User: I am looking at a nanobody that covers a patch of strands and neighbouring loops on a methyltransferase from Nitratidesulfovibrio sp. HK-II.

The target is: MGEDDDRFISIGDLCVRMLREAMPVSALGMVLDIGCGYGRLAHALLRDKGFTGRYYGLDILPQQIAWCQEHLGQDGRAHFRHLDLHNARYNPAGKYTVKDLDFSAMPRMDAVTFYSVFTHMYEADIRAYLQLAAPLLRPGGSLLCTAFLLNESSDEGERTGTTRYPMPHRLNAHARYFNAEDPLHAIGYAESAFLGLIGECGLRVDKVVPGSWCGRPVDGPFDPYQDMIIARRKD

The starting nanobody is: DVQLVESGGGLVQPGGSLRLSCAASESSISDEDMAWYRQGPGEQRELVAVIFTDGDIDYADSVKGRFTISRDNAKNMVYLLMSNLRPEDTAVYYCNRFLFRPWGQGTQVTVSS

What does that surface offer?

Reply: The target's strands present Arg54, Tyr56, His79 and Arg81. Beside them lie its hydrophobic Leu58, Phe103 and Met106, and exposed backbone at Asp100 and Asp102. Numbering is sequential along each chain and follows no antibody scheme. All structures and binding effects here are computed, not measured.

User: The binder's Arg101, in CDR3, lies against target Asp100 and Asp102 and hydrogen-bonds to the backbone of Asp100 and Leu101. Is Arg101→Lys predicted to bind more strongly than the start?

Reply: No, about equally, so arginine stays. Lysine keeps both aspartate contacts but loses the bond to target Leu101, suggesting that this bond adds little.

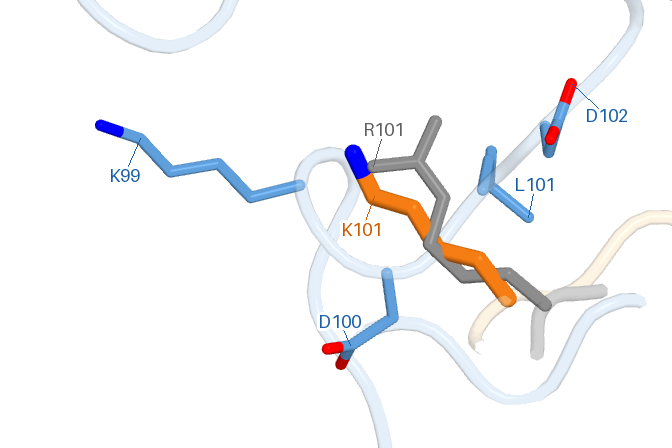
Arg101→Lys is shown with the old side chain gray, the new one orange, and target Asp100, Leu101 and Asp102 blue. In every panel, a dashed line is a polar contact in that particular model; only those that persist from model to model count as bonds in the text.

User: Binder Tyr59 bonds through its backbone to target Arg54, while binder Phe98 rests on target Tyr56, Arg81 and Met106. How does Tyr59→Lys with Phe98→Gln fare against the start?

Reply: About equally in the predictions, and neither is kept. The nanobody shifts, Lys59 finds no lasting partner, and Gln98 hydrogen-bonds to target Arg81. New contacts, including a salt bridge from binder Glu32 to target Lys95, may offset the losses.

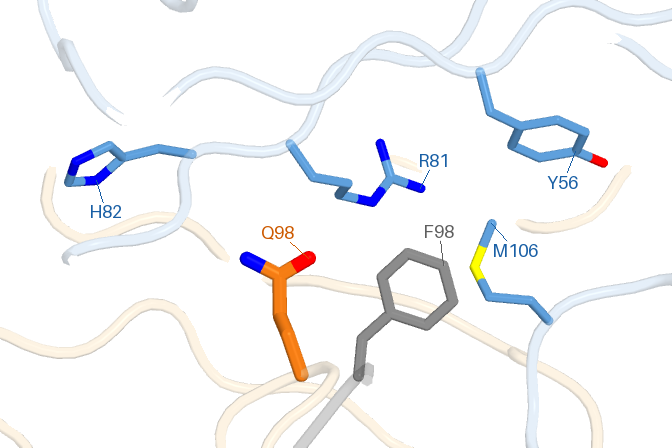
Phe98→Gln is shown beside target Tyr56, Arg81 and Met106.

User: Binder Asp56, in CDR2, hydrogen-bonds to target His79. Would Asp56→Phe be preferred when paired with Arg101→Gly, which removes the side chain lying on the target's aspartates?

Reply: No, the start is predicted to bind far better. This design cannot be placed reliably on the target, so contacts do not explain the drop, and neither mutation can be blamed alone.

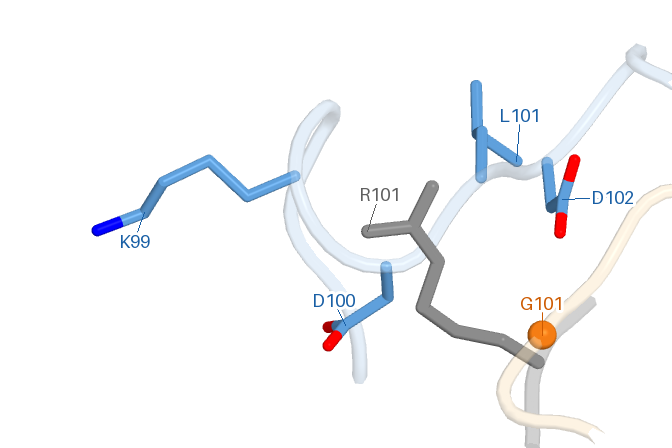
Arg101→Gly is shown with target Lys99 through Asp102.

User: Binder Leu99 nestles against target Leu58, Phe103 and Met106 and pairs with the backbone of Asp102. Does Leu99→Gln, together with Arg101→Leu beside the aspartates, make a stronger binder?

Reply: No, it is predicted to be far weaker than the start, and its placement is uncertain. A polar amide probably suits that hydrophobic patch poorly, though the pair does not isolate this effect.

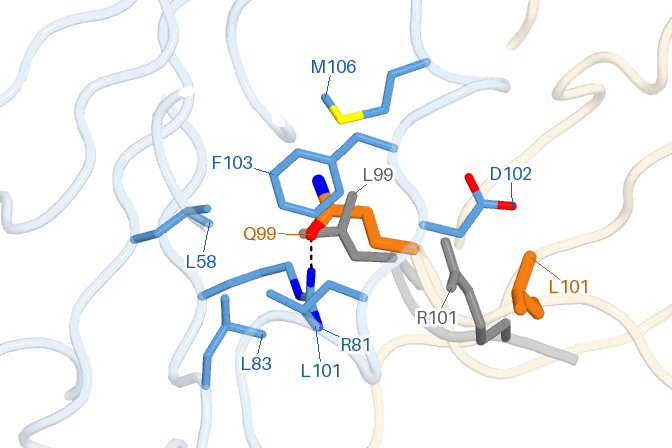
Leu99→Gln and Arg101→Leu are shown with target Leu58, Asp102, Phe103 and Met106.

User: Binder Phe100, in CDR3, touches target Leu83, Tyr96, Asp100 and Leu101. How does Phe100→Leu compare with the start?

Reply: It fares far better in the predictions and becomes the best design so far. Leucine keeps those partners except Leu83. A smaller, branched hydrophobic side chain may fit more comfortably, though the contacts alone do not explain the gain.

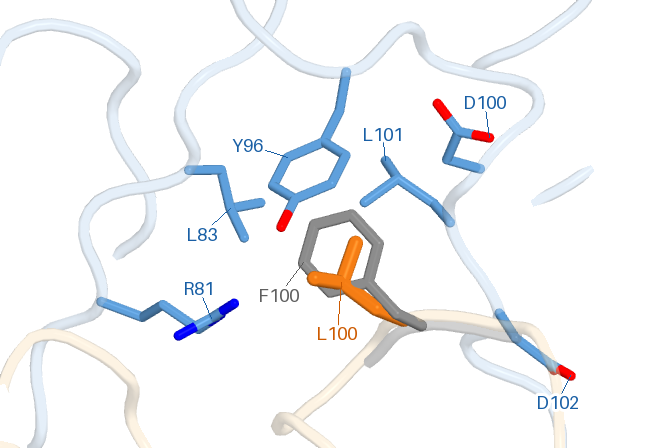
Phe100→Leu is shown among target Leu83, Tyr96, Asp100 and Leu101.

User: With Leu100 carried forward, would Asp56→Ala be preferred? It removes the carboxylate beside target His79.

Reply: No, the best design so far is expected to bind better. Alanine loses the hydrogen bond and only grazes target Arg81. Binder Phe52 also leaves target His79, and binder Asp33 loses its salt bridge to target Arg81, so the aspartate may help position its neighbours.

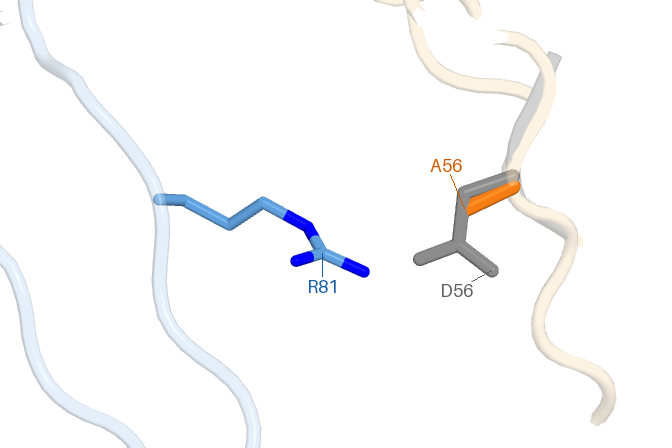
Asp56→Ala is shown near target Arg81, with the old binder overlaid on the new pose.

User: Binder Phe98 now rests on target Arg81 and Met106. Is Phe98→Tyr stronger than the best design so far?

Reply: No, predicted binding is equivalent, so phenylalanine stays. Tyrosine keeps only the Arg81 contact. That target arginine trades its salt bridge with binder Asp33 for bridges with binder Asp56 and Asp58, perhaps an even exchange.

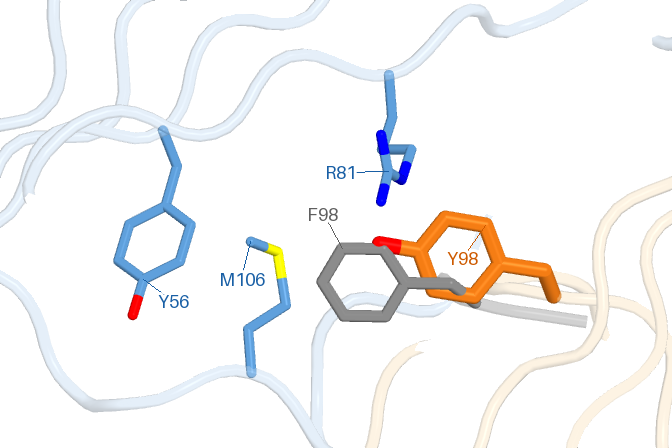
Phe98→Tyr is shown with target Tyr56, Arg81 and Met106.

User: Binder Ile57, in CDR2, just brushes target His79. Binder Arg101 still lies on the aspartates and bonds to the target backbone at Lys99, Asp100 and Leu101. How does Ile57→Leu with Arg101→Gly fare?

Reply: It is predicted to bind better, and both mutations join Leu100 in the best design so far. Leu57 still only brushes target His79, while Gly101 keeps the backbone bond to target Asp100. Binder Phe52 gains contact with target Phe80, and binder Lys64 no longer sits near the like-charged target Arg54. The nanobody may settle more favorably, but neither mutation can take the credit alone.

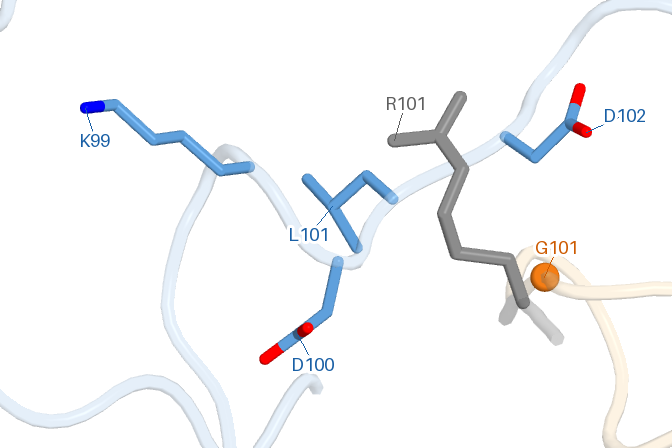
Arg101→Gly is shown beside target Lys99, Asp100, Leu101 and Asp102.

User: Would Asp56→Glu, lengthening the acid that bonds to target His79, be preferred over that design?

Reply: No, the best design so far is predicted to bind far better. Glutamate loses the bond and scarcely reaches target Gln69, while binder Phe52, Asp54 and Asp58 each lose packing. Since the charge is unchanged, length seems to matter here.

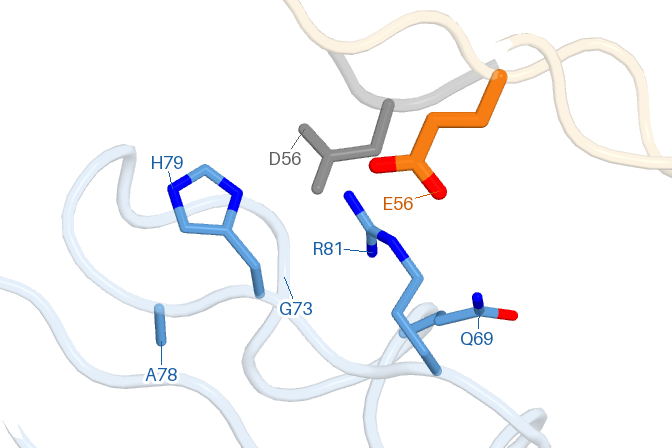
Asp56→Glu is shown with target Gln69, His79 and Arg81.

User: Binder Leu100 sits against target Tyr96, Asp100 and Leu101. Does the reversal Leu100→Phe strengthen the best design so far?

Reply: No, computed binding is far weaker. The ring touches the same residues, but binder Glu32 and Leu99 lose contact with target Arg81, and binder Phe52 leaves target Phe80. Leucine wins in both backgrounds, possibly because the ring's bulk disturbs the wider fit.

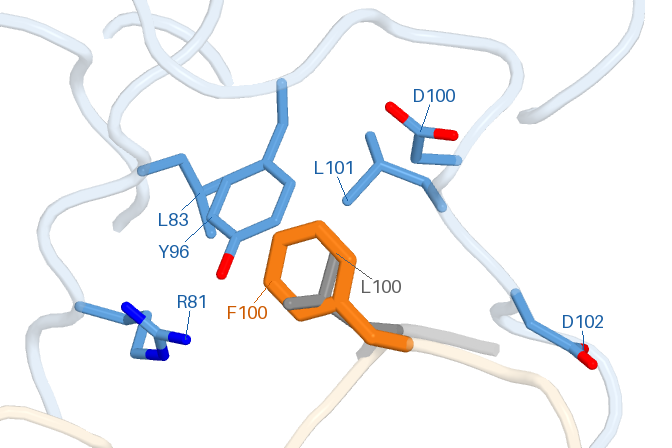
Leu100→Phe is shown among target Arg81, Tyr96, Asp100 and Leu101.

User: Binder Phe52 lies against target His79 and Phe80, and binder Asp56 bonds to that histidine. How does Phe52→Trp with Asp56→Tyr fare?

Reply: Far worse than the best design so far, by prediction. No dependable bound arrangement emerges. Two enlarged side chains might crowd CDR2, but there are no contacts to confirm it.

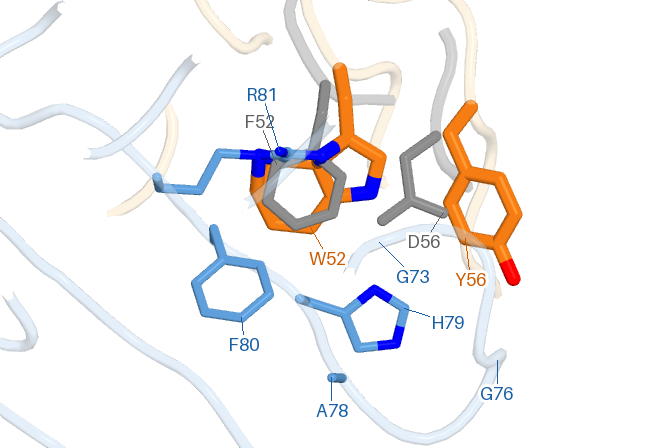
Phe52→Trp and Asp56→Tyr are shown with target His79, Phe80 and Arg81.

User: Binder Asp58 forms a salt bridge with target Arg54 and hydrogen-bonds to target Tyr56 and His79. Would Asp58→Trp be preferred alongside Asp56→Gln, which replaces another partner of that histidine?

Reply: No, the best design so far is modelled to bind far better. Gln56 has no stable partner, and Trp58 only skims target His79. Dismantling this polar network probably accounts for the drop, though each mutation's share is unknown.

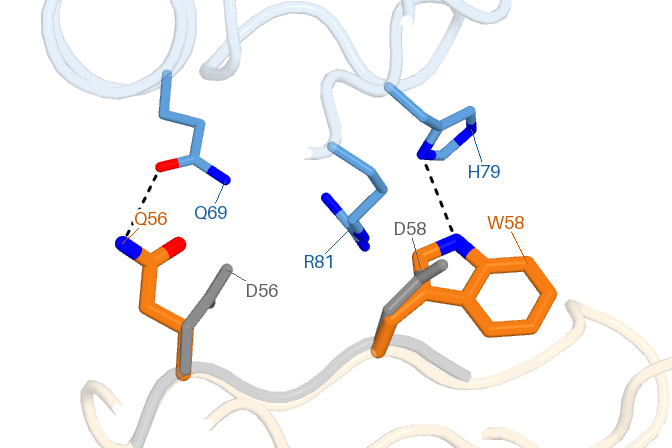
Asp58→Trp and Asp56→Gln are shown near target Gln69, His79 and Arg81, with the old binder overlaid on the new pose.

User: Binder Asp54, in CDR2, leans on Gln69 in a target helix. Is Asp54→Thr a stronger binder than the best design so far?

Reply: No, it is predicted to be equivalent, and aspartate stays. Threonine keeps the same contact, which suggests that charge is not needed there.

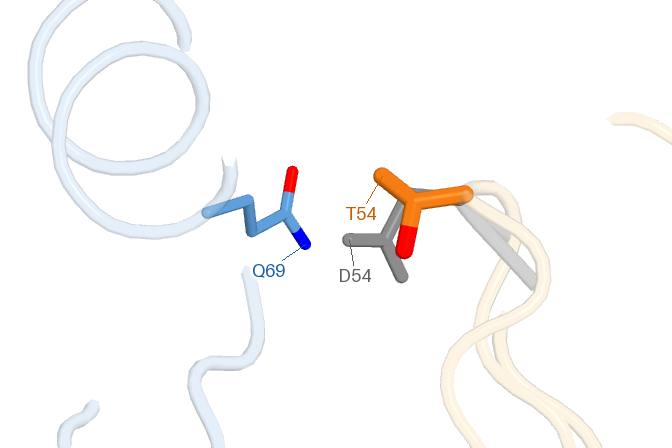
Asp54→Thr is shown beside target Gln69.

User: Binder Phe98 contacts target Tyr56, Arg81 and Met106, while binder Leu99 contacts target Leu58, Arg81, Asp102, Phe103 and Met106. How does Phe98→Ile with Leu99→His fare?

Reply: It is predicted to fare far worse than the best design so far. The nanobody shifts, Ile98 only grazes target Tyr56 and Met106, and His99 retains just Met106, losing the backbone bond to target Asp102. Poorer filling of the hydrophobic patch is a likely cause, and either mutation could contribute.

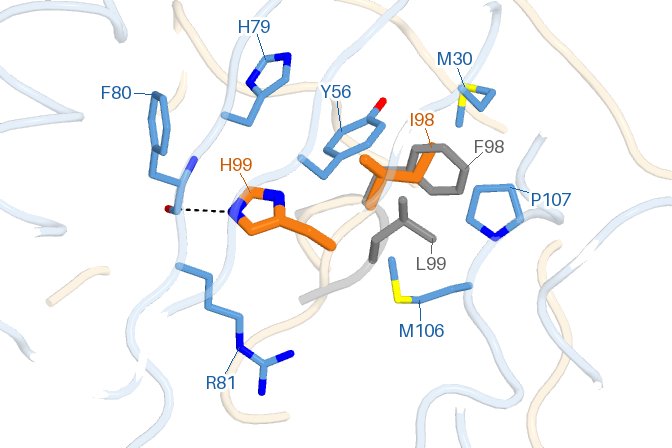
Phe98→Ile and Leu99→His are shown near target Tyr56, Arg81 and Met106, with the old binder overlaid on the new pose.

User: Which design is best overall?

Reply: The one carrying Ile57→Leu, Phe100→Leu and Arg101→Gly. It is predicted to bind far better than the start, with moderate confidence in the modelled interface.

Its sequence is: DVQLVESGGGLVQPGGSLRLSCAASESSISDEDMAWYRQGPGEQRELVAVIFTDGDLDYADSVKGRFTISRDNAKNMVYLLMSNLRPEDTAVYYCNRFLLGPWGQGTQVTVSS

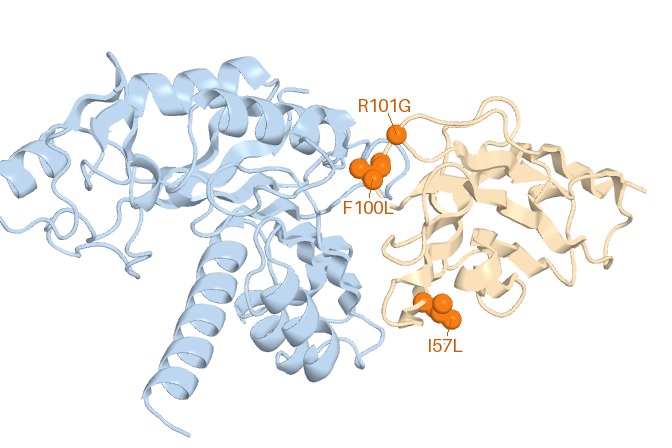
The whole complex shows the target in pale blue and the binder in pale orange, with the side chains that differ from the start as orange spheres.

User: What does this target want from a binder?

Reply: In CDR3, the predictions favor Leu99 against target Leu58, Phe103 and Met106, and leucine over phenylalanine at binder position 100, beside target Tyr96. Binder positions 99 and 101 pair with the target's backbone, and glycine suffices at 101, at least alongside Leu57.

In CDR2, they favor short acids: Asp56 facing target His79, and Asp58 engaging target Arg54, Tyr56 and His79, with binder Phe52 packed nearby. The binder's Glu32, Asp33 and Asp61 add salt bridges to the target's basic residues, and its framework rests on target Ala105 and Pro107.

Binder position 54 tolerates threonine, and 98 tolerates tyrosine. The predictions argue against shortening or lengthening binder Asp56 and, on the evidence of paired mutations only, against polar residues at 99 or larger aromatics in CDR2.